Shaping a minibinder for archaeal ribonuclease P protein component 2

The surface this binder covers on archaeal ribonuclease P protein component 2 runs from a pair of helices across neighbouring strands and loops, mixing nonpolar side chains with polar and charged ones. The 70-residue binder meets it mainly through its first and third helices. Nothing here comes from experiment: all structures and binding outcomes are computed predictions.

Target sequence: MAQKLKALRPSLREKKRYMVFQVISGRPVTAQEASDAIMGACRQFLGELGMSRAGIIMLHDKWQQASQRGVMRISHKEVQNVRTALMLVRSIGSREAVITTKGMSGILRKAVQRFLLAPEGQPPAVPG

Starting binder sequence: EEEEEKEEKIKELKKEIEELYKKMPLPGRDEYEEILKANLPPKEFLKKLIKVLFKFEDPIEEEYKKRFKQ

Co-folded model of the target and the binder:
């Protein structure tokens, strides 16, 4: 068992993407319900090896209960497959639901500012 | 190898998507059905399916929002 354990350089590390998603359902779901449905759908679509490559991390502390939006971190190589798996979701728990992607960024702060917390149509603040 | 396993998963995906579109009138159904009828090789099918899903993501979202509003 001869392996070059130190052959990998930091510049070869997987790049990550922060994907903002939204749940559309008749009754709002919890962060845990959304996470369970997403991880299950991704596991079913990508399989065990694909899940290992995707390295999905659900950022539960970023979940927005009112807007039903959350953030997940994904290896850049698997972003398209994860987004596809989300589009195949039809229910969360026993409730009819779909999940759409609002945007993504390689930088968490930008994903949060651009897609998680900035709802469209919000009137500008009036100075004074 | 893993190539045969991936082809089998894609065949299962085709069946699941076919059942999905039969149950619900979703934006993009016609384009999806054209892809099915073309009987494409698994890798080509997946590429075209992904494009259709992403093209119609916003219309599908709007359809479900309408369904859930009273």
């Amino acid at each position: 068992m001869a392996q070059k354990l130190k052959a990998l350089r930091p510049s070869l590390r997987e790049k990550k993407r922060y994907m903002v998603f939204q749940v559309i359902s008749g009754r709002p779901v919890t962060a845990q319900e959304a996470s369970d449905a997403i991880m299950g759908a991704c596991r079913q679509f990508l399989g065990e090896l694909g899940m290992s490559r995707a390295g999905i991390i659900m950022l539960h502390d970023k979940w927005q209960q009112a807007s039903q939006r959350g953030v997940m971190r994904i290896s850049h190589k698997e972003v398209q497959n994860v987004r596809t798996a989300l589009m195949l979701v039809r229910s969360i728990g026993s409730r009819e639901a779909v999940i759409t992607t609002k945007g993504m960024s390689g930088i968490l702060r930008k994903a949060v500012q651009r897609f998680l917390l900035a709802p469209e149509g919000q009137p500008p603040a009036v100075p004074g | 190898e893993e190539e045969e396993e991936k082809e089998e998963k894609i065949k299962e995906l085709k069946k699941e998507i076919e059942e999905l579109y039969k149950k619900m009138p979703l934006p993009g159904r016609d384009e999806y059905e054209e892809i099915l009828k073309a009987n494409l090789p698994p890798k080509e099918f997946l590429k075209k399916l992904i494009k259709v899903l992403f093209k119609f993501e916003d219309p599908i979202e709007e359809e479900y929002k309408k369904r859930f509003k009273q």

Each design adds mutations to the running best, initially the starting binder, and is compared with it. Mutated residues always belong to the binder, and target residues are identified as such.

What happens with methionine in place of Ile50 and arginine in place of Lys65, both in the third helix? This design outperforms the starting binder in silico and becomes the running best. Met50 keeps the contact with target Thr84 and trades target Gln80 for Asn81. Arg65 still rests on target Ile24 and adds a salt bridge to target Glu120, despite lying near the target's positive Lys102. The bridge may help, but the two mutations cannot be judged separately.

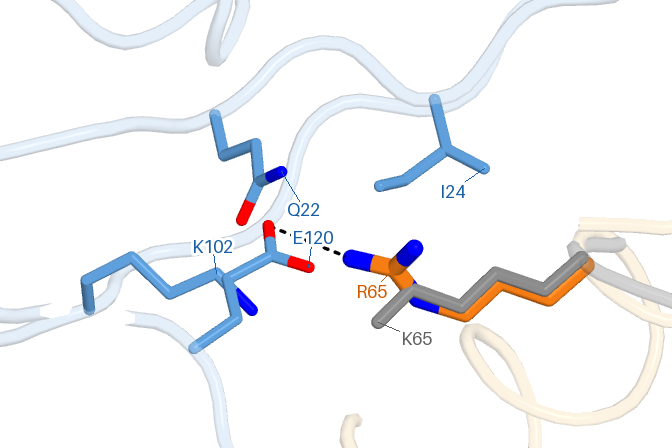
Arginine in place of Lys65 near target Ile24, Lys102 and Glu120, with the old side chain gray, the new one orange and target residues blue. Throughout, dashed lines are the polar contacts of just the one model drawn; some don't hold up in repeat predictions, and the text doesn't count them.

What about isoleucine in place of Met50 and aspartate in place of Glu57, in the same helix? The pair underperforms by a wide margin in silico. Glu57 forms a salt bridge with target Arg83, touches target Met87 and Thr100, and hydrogen-bonds to the backbone of target Thr101. Asp57 keeps only the Met87 contact, suggesting that the same charge on a shorter side chain cannot reach. Ile50 also gives up target Asn81.

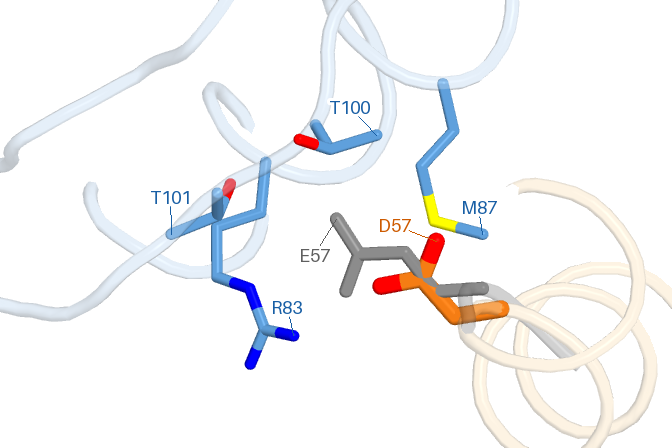
Aspartate in place of Glu57, with target Arg83, Met87, Thr100 and Thr101.

How does the first helix take glutamate in place of Lys9 and isoleucine in place of Leu13? The computed result is about level, so neither is kept. Glu9 only grazes target Phe45, which Lys9 lies against. Ile13 preserves leucine's contacts with target Phe45 and Leu88, as might be expected of a similarly sized nonpolar residue.

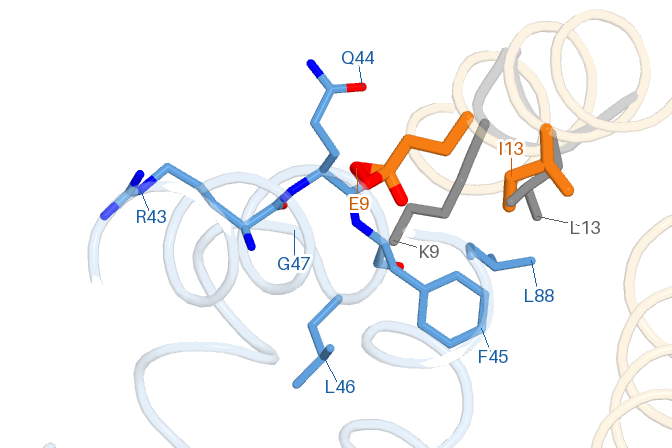
Glutamate in place of Lys9 and isoleucine in place of Leu13, near target Gln44, Phe45 and Leu88.

What follows from glutamine in place of Leu20, arginine in place of Phe54 and methionine in place of Glu61? In silico the design underperforms severely, and no reliable complex is predicted. In the running best, first-helix Leu20 lies against target Arg90. On the third helix, Phe54 covers target Gln80 and Arg83, while Glu61 bonds to target Thr100 and Lys102. Arg54 might repel Arg83, and methionine cannot form a salt bridge, but either cause is an inference.

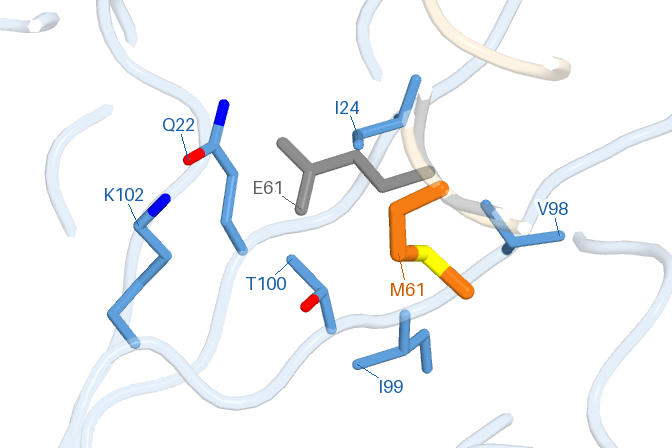
Methionine in place of Glu61, with target Ile24, Thr100 and Lys102.

How do arginine in place of Glu61 and isoleucine in place of Phe68 fare, late in the third helix? They greatly underperform in silico, leaving the binder's placement uncertain. Arginine reverses the charge that pairs with target Lys102. Isoleucine removes a broad ring that spans target Ile24, Ser25, Gly26 and Glu96. Either loss could matter.

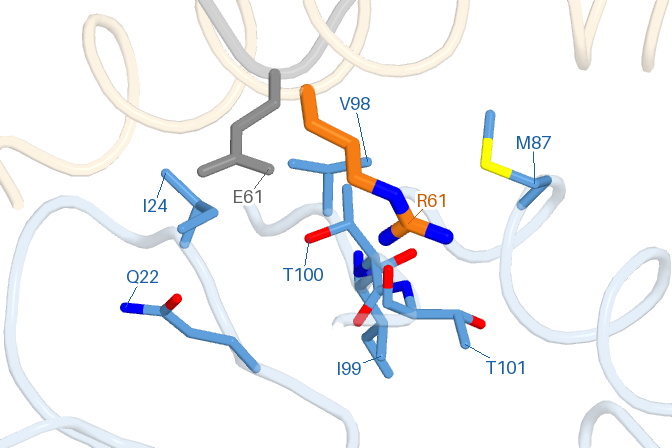
Arginine in place of Glu61, with target Ile24, Val98 and Thr100.

What is the effect of lysine in place of Glu16 and phenylalanine in place of Arg65? This combination underperforms in silico. On the first helix, Lys16 hydrogen-bonds to target Gln44, which Glu16 only brushes. Phe65 touches target Ile24 and Glu120 but has no charge for the salt bridge, and binder Gln70 loses its bond to the backbone of target Ser25. The losses may outweigh the gain.

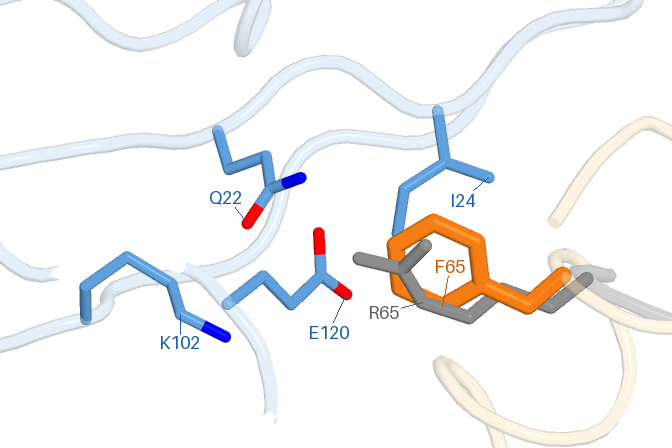
Phenylalanine in place of Arg65, beside target Ile24, Lys102 and Glu120.

What if the binder has glutamate in place of Leu20, aspartate in place of Phe54 and methionine in place of Phe68? It underperforms heavily in silico, with no dependable bound arrangement. Acids might seem suited to target Arg90 and Arg83, the neighbours of Leu20 and Phe54. However, arginine also offers a hydrocarbon stretch for nonpolar packing, which may count for more here. Removing the Phe68 ring is another possible cost.

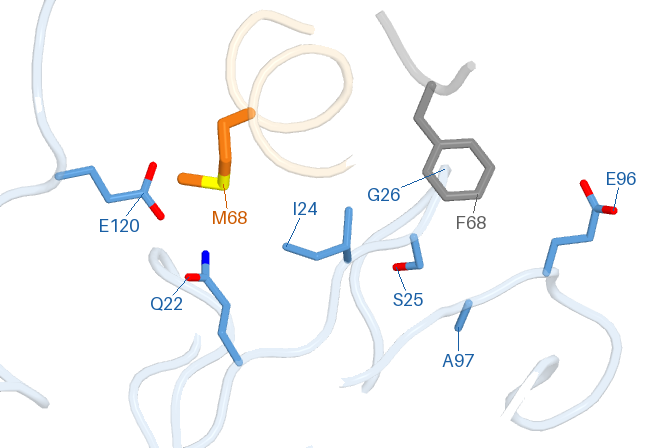
Methionine in place of Phe68, with target Ile24, Ser25, Gly26 and Glu96.

What comes of glutamate in place of Lys9 together with lysine in place of Glu62? The design roughly matches the running best in silico and is not carried forward. Position 9 loses its contact with target Phe45, while third-helix position 62 has no lasting target contact in either form. Both sites appear to tolerate a reversed charge.

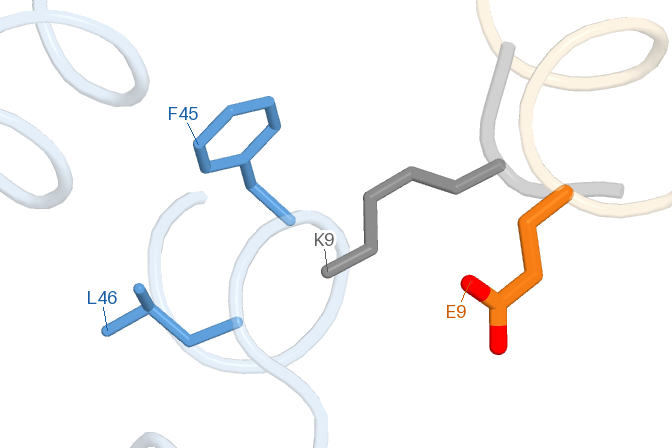
Glutamate in place of Lys9, near target Phe45 and Leu46.

How does a design do with lysine in place of Glu7, glutamate in place of Lys51 and glutamine in place of Phe54? It underperforms in silico. Positions 7 and 51, on the first and third helices, make no consistent target contact before or after. Gln54 stays against target Arg83 and hydrogen-bonds to target Gln80, and new salt bridges appear elsewhere. These gains do not explain the result, though lost nonpolar surface at 54 might.

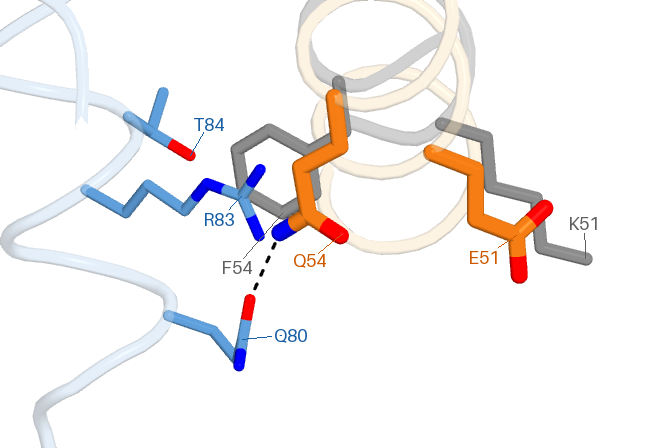
Glutamine in place of Phe54 and glutamate in place of Lys51, with target Gln80, Arg83 and Thr84.

What do methionine in place of Glu57 and glutamine in place of Glu61 bring? The result is a large underperformance in silico, and the complex cannot be modelled with confidence. Both replacements roughly preserve length but remove charge. The salt bridges to target Arg83 and Lys102 are therefore likely to matter, although their separate shares are unknown.

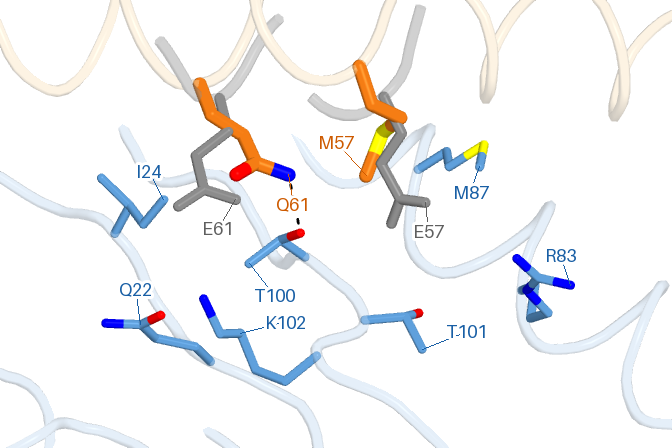
Methionine in place of Glu57 and glutamine in place of Glu61, near target Arg83, Thr100 and Lys102.

What about lysine in place of Glu19 in the first helix and glutamate in place of Leu53 in the third? This design also underperforms sharply in silico, without a trustworthy placement. Glu19 only skims target Arg90, and Leu53 sits loosely over target Thr84, Met87 and Leu88. A charge facing that largely nonpolar patch may be costly, and Lys19 could repel Arg90.

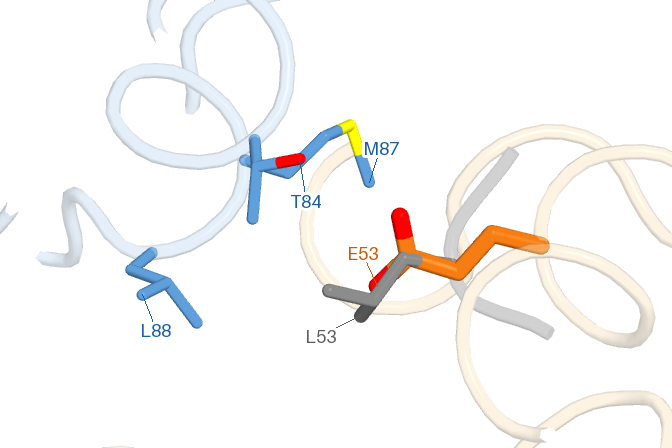
Glutamate in place of Leu53, with target Thr84, Met87 and Leu88.

Where do phenylalanine in place of Leu20, aspartate in place of Met50 and valine in place of Ile60 lead? Together they underperform by a long way in silico. Phe20 retains the contact with target Arg90, and third-helix position 60 shifts a glancing contact from target Met87 to Val98. Asp50 leaves target Asn81 and Thr84 for Gln80. Exchanging methionine's packing for a short, charged side chain is a plausible cause, though it is not isolated.

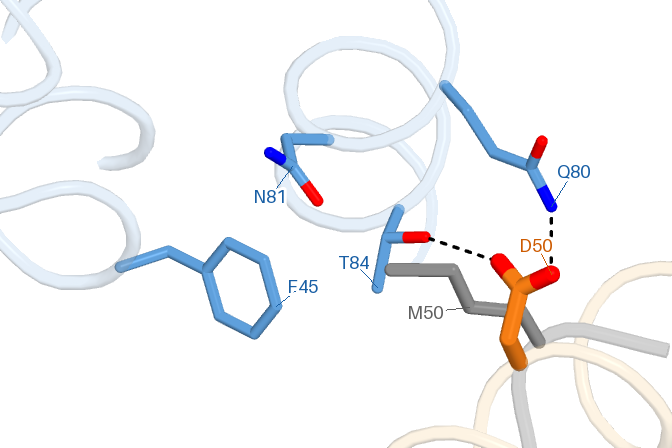
Aspartate in place of Met50, among target Phe45, Gln80, Asn81 and Thr84.

How does the binder respond to aspartate in place of Leu53 and glutamine in place of Glu61? It strongly underperforms in silico, and its position on the target is unresolved. Asp53 would bring an acid toward target Met87 and Leu88, while Gln61 lacks the charge that pairs with target Lys102. Both may contribute.

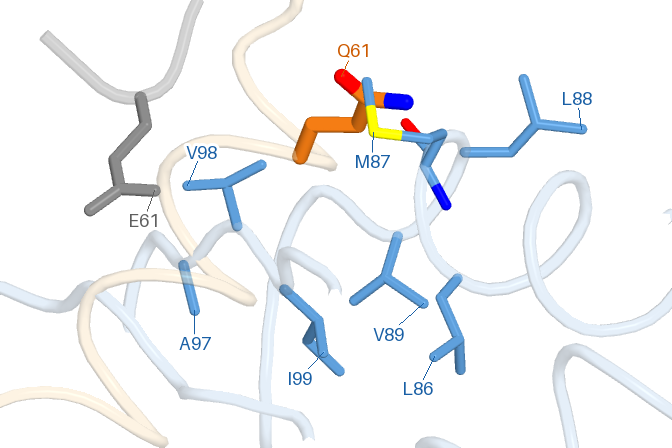
Glutamine in place of Glu61, with target Met87, Leu88 and Val98.

What results from serine in place of Leu13 and tyrosine in place of Met50? In silico, the pair underperforms by a large margin. Tyr50 touches target Gln80 and Thr84 and hydrogen-bonds to target Asn81, so its contacts show no obvious defect. Ser13 keeps target Phe45 but loses target Leu88. A small polar residue probably covers those hydrophobic side chains poorly, although tyrosine's bulk could also cost something.

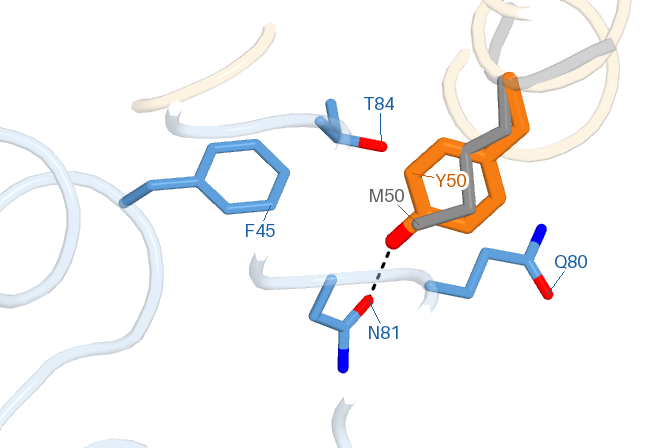
Tyrosine in place of Met50, beside target Gln80, Asn81 and Thr84.

And with glycine in place of Leu13 and tyrosine in place of Phe68? The design underperforms in silico. Tyr68 keeps the ring against target Ile24, Ser25 and Gly26 and now hydrogen-bonds to target Glu96. Gly13 has no side chain to reach target Phe45 or Leu88, and glycine tends to destabilize helices, making it the likelier cause.

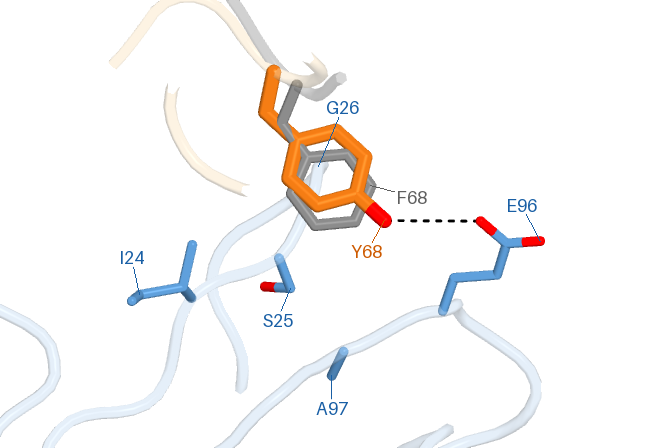
Tyrosine in place of Phe68, with target Ile24, Ser25, Gly26 and Glu96.

What happens with glutamate in place of Asp30 and phenylalanine in place of Leu53? This design outperforms the running best in silico, and both mutations are carried forward. Position 30, in the second helix, has no persistent target contact either way. Phe53 settles against target Thr84, Met87 and Leu88, which leucine scarcely reaches, and binder Leu46 gains contact with target Phe45. Fuller coverage of the nonpolar patch is the probable explanation.

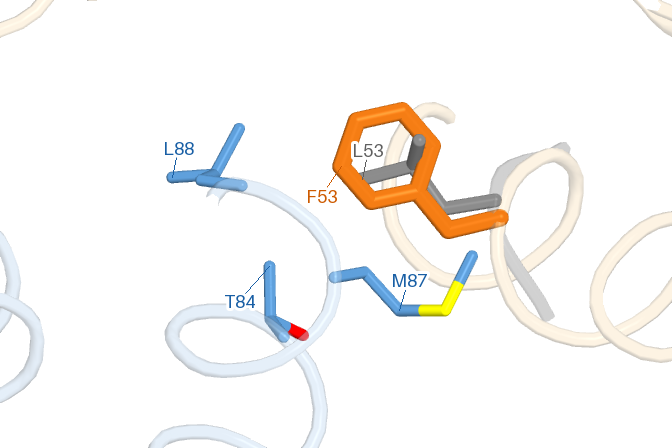
Phenylalanine in place of Leu53, with target Thr84, Met87 and Leu88.

How do isoleucine in place of Leu13, valine in place of Glu16 and leucine in place of Phe54 fare? They outperform the Phe53-bearing running best in silico, and all three are kept. Ile13 holds target Phe45 and exchanges target Leu88 for Thr84, while Val16 rests on Leu88, which glutamate hardly touches. Leu54 keeps target Arg83 but releases target Gln80, and binder Glu12 gains a hydrogen bond to target Gln44. Closer nonpolar packing may be responsible, but no single mutation can take the credit.

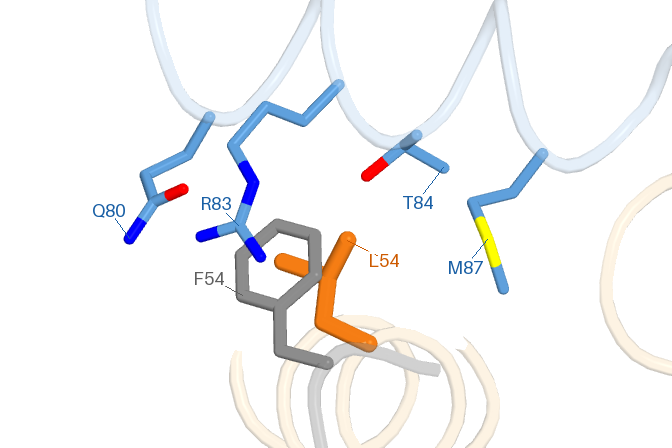
Leucine in place of Phe54, near target Gln80, Arg83, Thr84 and Met87.

That design is the best overall, far outperforming the start in silico with a confidently predicted interface. It carries Ile13, Val16, Glu30, Met50, Phe53, Leu54 and Arg65.

Final binder sequence: EEEEEKEEKIKEIKKVIEELYKKMPLPGREEYEEILKANLPPKEFLKKLMKVFLKFEDPIEEEYRKRFKQ

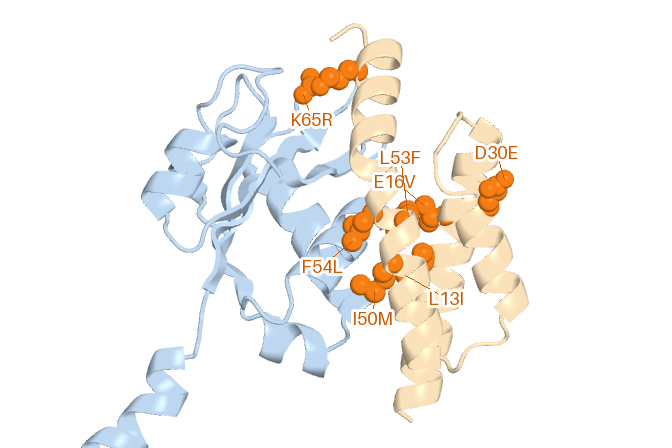
The whole final complex, with the target pale blue, the binder pale orange and side chains that differ from the start as orange spheres.

Over the target's helices, the predictions favor nonpolar coverage: leucine or isoleucine at binder position 13 against target Phe45, valine at 16 against target Leu88, methionine at 50 by target Asn81 and Thr84, and phenylalanine at 53 over target Thr84, Met87 and Leu88. They also favor nonpolar side chains at 20 and 54, even beside target Arg90 and Arg83.

Toward the strands and loops, they favor glutamates at binder positions 57 and 61, reaching target Arg83 and Lys102 and hydrogen-bonding to target Thr101 and Thr100. Arginine at 65 pairs with target Glu120, and the binder's Tyr64 and Phe68 rings cover target Val98 and Ile24.

Because the mutations come in groups, advice on any one position is an inference. On that basis, the predictions favor avoiding small residues at 13, acids at 50 or 53, polar replacements at 20 or 54, loss of the ring at 68, and changes that shorten Glu57 or remove the negative charge at 57 or 61.